Nanobody variants against a Nitrospirota PilZ domain-containing protein

Target, a PilZ domain-containing protein from Nitrospirota: MKNQRKHERVHVQFRSHFSMKGKMLAGDGDLTDLSPGGCRILSPVQVLVGAEVELCIFPGDSANPILIDGATVRWCRPNEFGLSFTKIRVPVQRQLTDVWRKLAKPA

Starting binder, a 115-residue nanobody (VHH): QLQLVESGGGLVQAGGSMRLSCAASRNISRYIMGWHRQAPGKQRELVAKIIYEFGFYADSVKGRFTISRDNTKNTVYLQMNSLKVEDTAVYYCAAALPSGLEVYWGQGTQVTVSS

The site on the target combined strand residues H17, S19, M20, A26, G27, D28, E54, C56, F58, L67 and K87 with the loop from K21 to L25 and two other loop residues, V45 and P65. Numbering runs sequentially along each chain and follows no antibody scheme. All structures and binding outcomes here were computed, not measured.

In the starting model, binder K49 in CDR2 made a cluster of polar contacts, while the nearby Y52, F54 and F56 lay against target E54, C56, F58, P65 and L67. Binder H36, L46 and A96 met the target loop at G22 to M24, and binder I32 and P98 rested on target A26 and G27, respectively. Each mutant was made from the best design so far, called the parent, and compared with it.

The F54I form of the binder was predicted to grip the target about as tightly as the parent. In CDR2, phenylalanine had touched target C56, P65 and L67. Isoleucine kept C56 and L67 but lost P65, and binder I51 picked up target H17. A branched aliphatic group seemed an adequate substitute for the ring on this nonpolar patch, but the substitution was not kept.

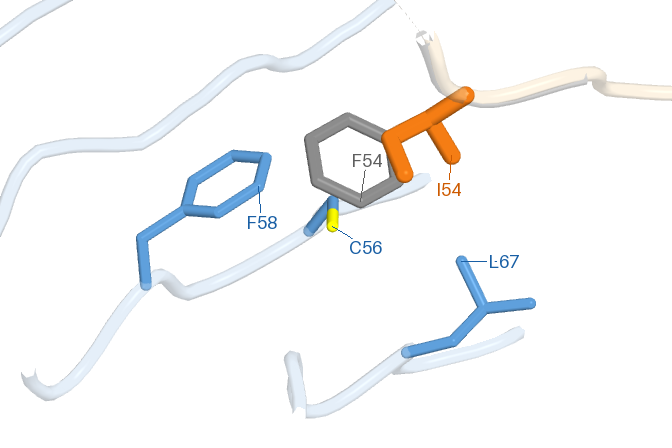
F54I near target C56, F58 and L67, with the old binder laid onto the new pose; the old side chain is gray, the new one orange and the target residues blue. Each close-up shows one of several predicted models, with close polar atoms joined by dashes; a bond that most other predictions lack is treated as absent in the text.

A94F+L97F was worth a look, because it impaired predicted binding. In the parent, these CDR3 residues only grazed target M24 and A26, respectively. The mutant could not be placed reliably on the target, so its contacts were unknown. Two added rings may have been too much bulk beside the target loop, though neither could be blamed individually. Both were dropped.

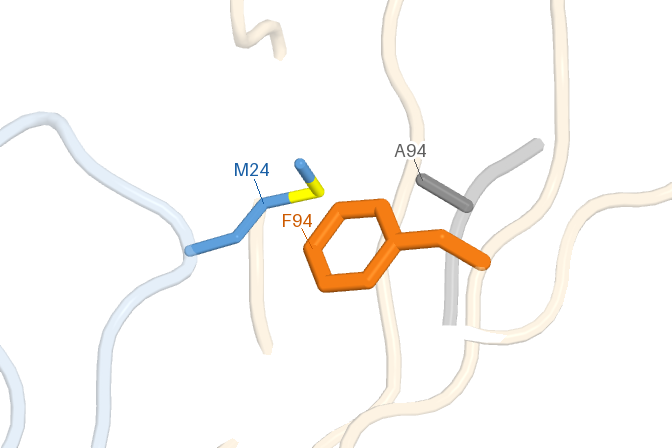
The A94F substitution beside target M24.

In terms of predicted binding, Y52R+F54L was neither a gain nor a loss. In CDR2, arginine traded the tyrosine's contact with target F58 for packing against H17 and a salt bridge with D28, while leucine at 54 held only target C56. The pose shifted, and binder I32 reached target M24. The new charge pair may have offset the lost nonpolar packing, but the effects could not be separated. The parent stayed as it was.

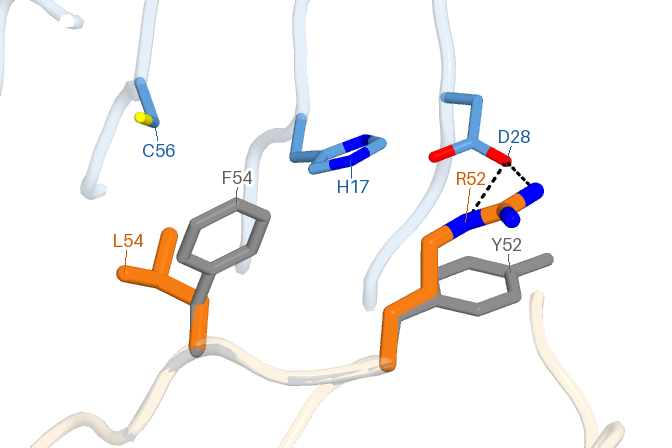
Y52R+F54L with target H17, D28 and C56, the old binder overlaid on the new pose.

With K49Q+F56K in place, the modelled binder engaged the target far worse than the parent did. Binder K49 had formed hydrogen bonds to target S19 and the backbone of M20 and K23, plus a salt bridge with E54. Binder F56, also in CDR2, had lain against target E54 and L67. No trustworthy pose emerged for the mutant. Glutamine lacks the charge for a salt bridge and lysine lacks a flat packing face, so either change could have done the damage. The pair was discarded.

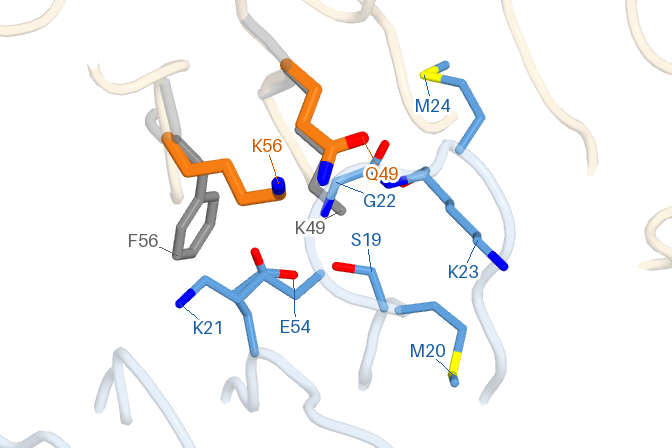
K49Q+F56K laid onto the earlier design's pose, with target S19 to M24 and E54.

Applied to the parent, A94W+P98H disfavored binding in the prediction. In CDR3, tryptophan pressed against target M24, which alanine had only brushed. Binder W105 also gained M24, while binder A96 lost it. Histidine at 98 gave up the proline's packing against target G27 and merely skimmed A26 and D28. Either the rearrangement around M24 or the loss at G27 could have been responsible, and neither substitution was retained.

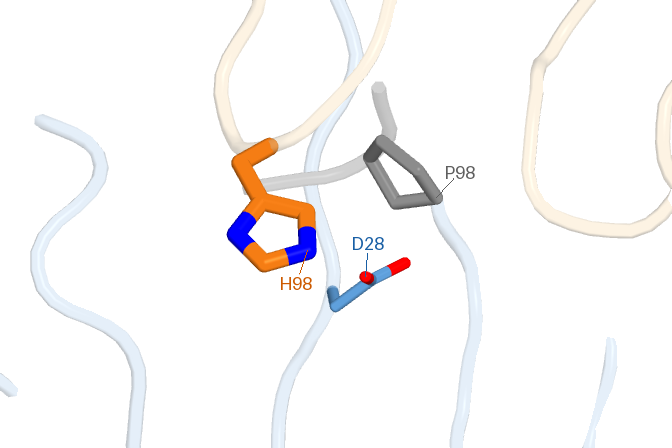
P98H near target D28, with the old binder superimposed on the new pose.

For F54W, the expected effect on affinity was close to none. The larger ring kept target L67 but lost C56 and P65. Elsewhere, binder I32 came away from target A26, and binder A96 from target M24. The contacts did not explain why these losses carried no clear cost. F54 remained in the parent.

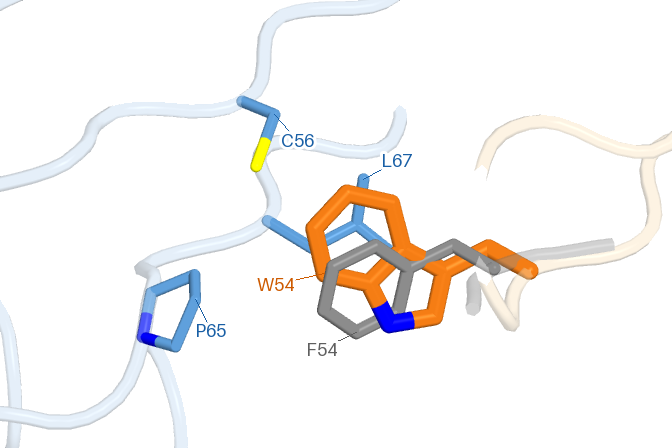
F54W beside target C56, P65 and L67.

The A94M form was predicted to hold the target less tightly. Methionine packed against target M24, where alanine had made only marginal contact. Binder I32 and K49 also gained M24, and binder I51 gained target S19, so more contact did not mean a better design. This single substitution, which was rejected, agreed with the two earlier pairs that enlarged position 94 and suggested that a small side chain fitted best there.

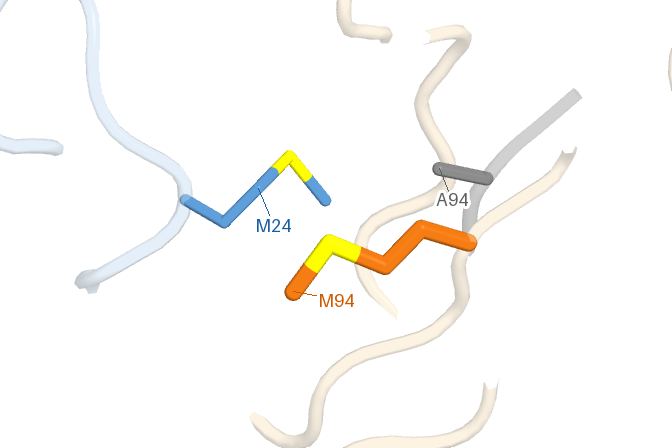
A94M next to target M24.

I32M merited a look, because it left predicted binding about where it was. This CDR1 residue had touched target A26, and the longer, flexible methionine spread across M24, L25 and A26. The position apparently had room for it, though the wider contact brought no clear benefit. It was not carried forward.

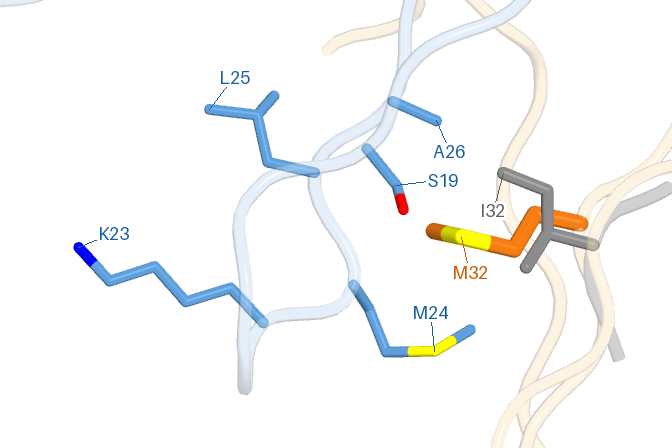
I32M with target S19, K23, M24, L25 and A26.

In terms of computed binding, F54Y was level with the parent. Tyrosine preserved the contacts with target C56, P65 and L67 and added F58. Binder I32 gained target M24 and binder D59 formed a salt bridge with target K87, while binder F56 lost target L67. Position 54 thus seemed to accept a range of aromatic and aliphatic shapes without a clear preference. The parent was unchanged.

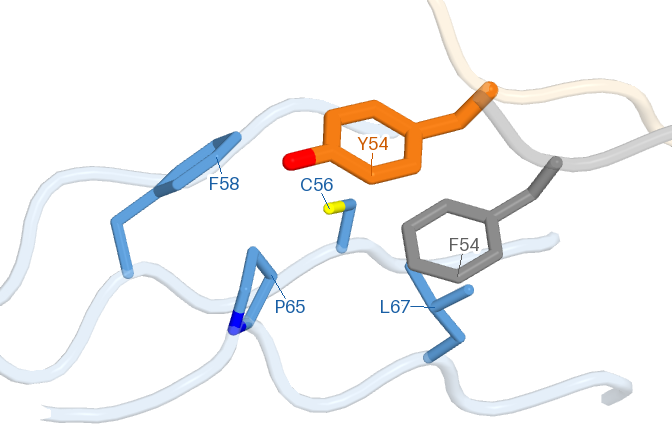
F54Y among target C56, F58, P65 and L67.

With G34E in place, the target was predicted to be engaged much more poorly. This CDR1 glycine had sat just within reach of target M24, and the mutant yielded no dependable pose. Glutamate probably forced both bulk and a poorly solvated charge into a tight space near the methionine, although a disturbance of the binder's own fold was also possible. Glycine was kept.

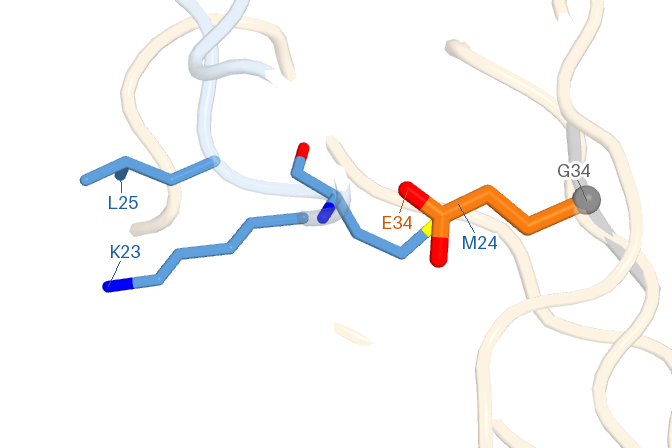
G34E laid onto the earlier design's pose, with target K23, M24 and L25.

Applied to the parent, I51N+A96F disfavored modelled binding. In CDR2, isoleucine had lightly touched target S19, and asparagine made only glancing contacts with H17, F18, S19 and C56. In CDR3, phenylalanine extended the alanine's contact with target M24 to L25 and A26. An amide without a hydrogen-bond partner on the target or crowding at the loop might have accounted for the loss. The pair was set aside.

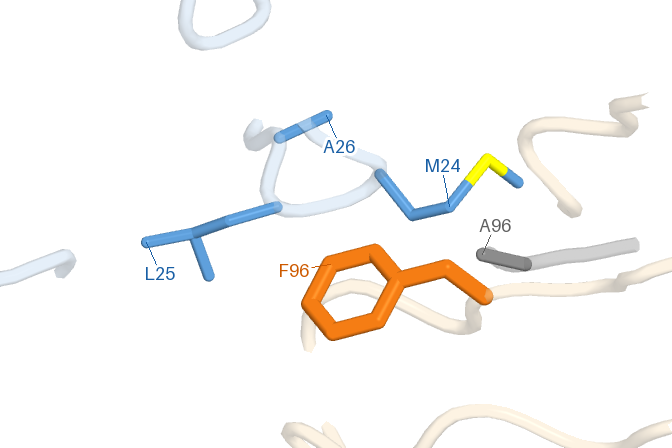
A96F against target M24, L25 and A26.

The predicted effect of S99N on affinity was beneficial. This CDR3 serine had only skirted target A26, G27 and D28. Asparagine made a backbone-to-backbone hydrogen bond with A26, bonded to the backbone of D28 and packed against target V45. The longer polar side chain likely helped settle CDR3 along the target strand, where exposed backbone groups offered hydrogen-bond partners. This mutant became the parent.

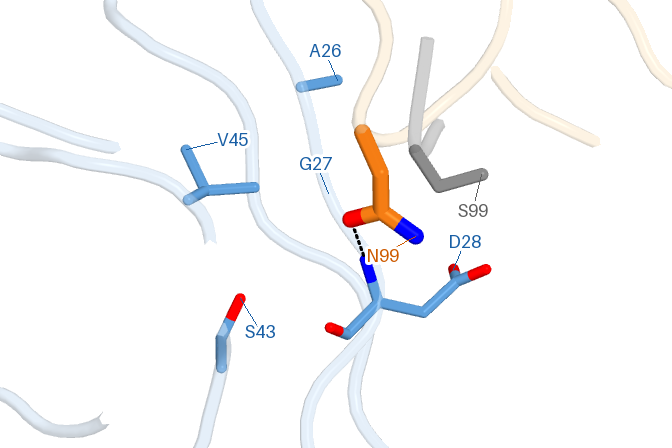
S99N with target A26, G27, D28, S43 and V45.

The Y52G+A96V form was expected to grip the target less tightly than the new parent. There, binder Y52 had leaned on target H17, whereas glycine made no stable contact. Valine at 96 touched target M24 just as alanine had. Removal of the ring was the more visible loss, but a more flexible CDR2 or the extra bulk at 96 could also have contributed. Neither substitution was kept.

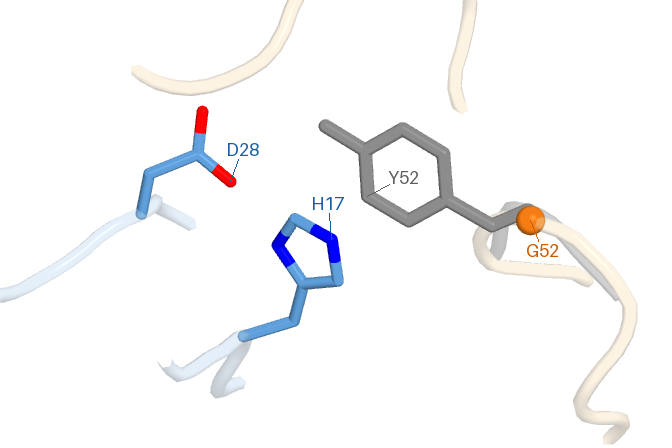
Y52G near target H17 and D28.

Y52H was worth a look, because it did not appreciably move predicted binding. Histidine rested against target F58, where tyrosine had rested against H17. Together with the arginine and glycine mutants, this suggested that position 52 benefited from a side chain long enough to reach the target, with some freedom in its partner. The parent retained tyrosine.

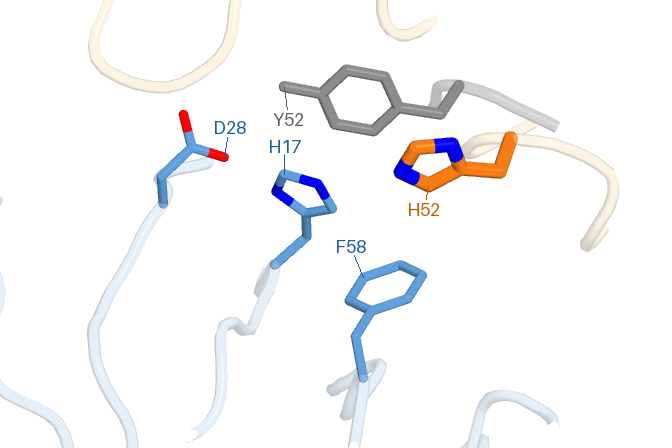
Y52H with target H17, D28 and F58.

In terms of predicted binding, I32V+I51V was an improvement over the parent. In CDR1, the contact made by position 32 moved from target A26 to M24. In CDR2, position 51 went from a faint contact with target S19 to packing against H17. Each valine was one carbon smaller but still branched and nonpolar, which may have let the surfaces seat more closely. Neither was tested alone, and both were carried forward with S99N.

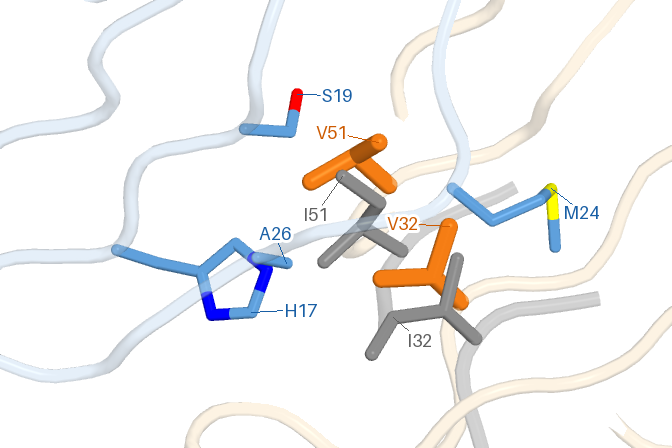
I32V+I51V with target H17, S19, M24 and A26.

With M33V in place, the modelled binder engaged the target about as well as the parent did. Both methionine and valine at this CDR1 position made only slight contact with target M24, consistent with a minor role at the interface. Binder Y52 gained a contact with target H17, to no evident advantage. The substitution was not adopted.

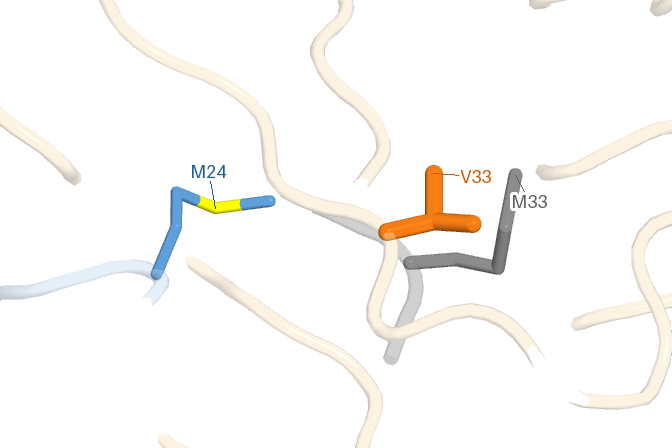
M33V near target M24.

Applied to the parent, P98I strongly favored predicted binding. The CDR3 proline had touched target H17 and G27, and isoleucine kept only G27. The gains appeared in CDR2, where binder Y52 left target F58 to pack against H17 and hydrogen-bond to D28, and binder F54 also reached H17. Releasing the proline's backbone constraint may have let both CDRs settle better. That alone was probably not the whole reason, since histidine here had fared poorly, albeit alongside A94W and in an earlier parent. P98I was kept.

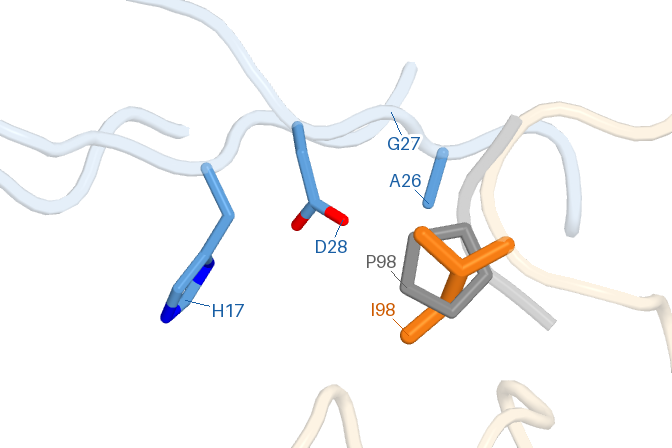
P98I with target H17, A26, G27 and D28.

The best design overall was I32V+I51V+P98I+S99N, which had a confidently modelled interface and was predicted to bind far better than the starting nanobody.

Final sequence: QLQLVESGGGLVQAGGSMRLSCAASRNISRYVMGWHRQAPGKQRELVAKIVYEFGFYADSVKGRFTISRDNTKNTVYLQMNSLKVEDTAVYYCAAALINGLEVYWGQGTQVTVSS

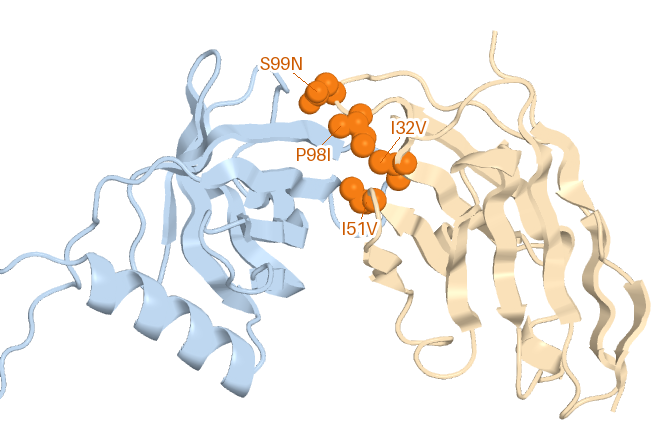
The whole final complex, with the target pale blue, the binder pale orange and the side chains that differ from the start as orange spheres.

Taken together, the predictions favored a binder that surrounded target M24 with mostly compact, nonpolar side chains. In the final model, binder V32, A94, A96 and V103 did so along with framework H36, while binder L46 covered target G22 and K23. Along the target strand from A26 to D28, they favored a nonpolar isoleucine at binder position 98 and a hydrogen-bonding asparagine at 99.

In CDR2, the favored arrangement kept the positively charged K49, bonded to target S19, E54 and the nearby backbone, and the aromatic F56 against target E54 and L67, although these two were only changed together. Binder V51, Y52 and F54 gathered around target H17, with Y52 also bonding to target D28. In earlier parents, position 54 tolerated several sizeable hydrophobic or aromatic residues, and position 52 tolerated histidine.

The clearest things to avoid, according to the predictions, were bulk at binder position 94, glutamate at 34 and replacing K49 and F56 together. Larger residues at 96, asparagine at 51 and glycine at 52 were also suspect, though each appeared only in a pair. Around target M24, the models favored a close fit of small side chains over extra contact from large ones.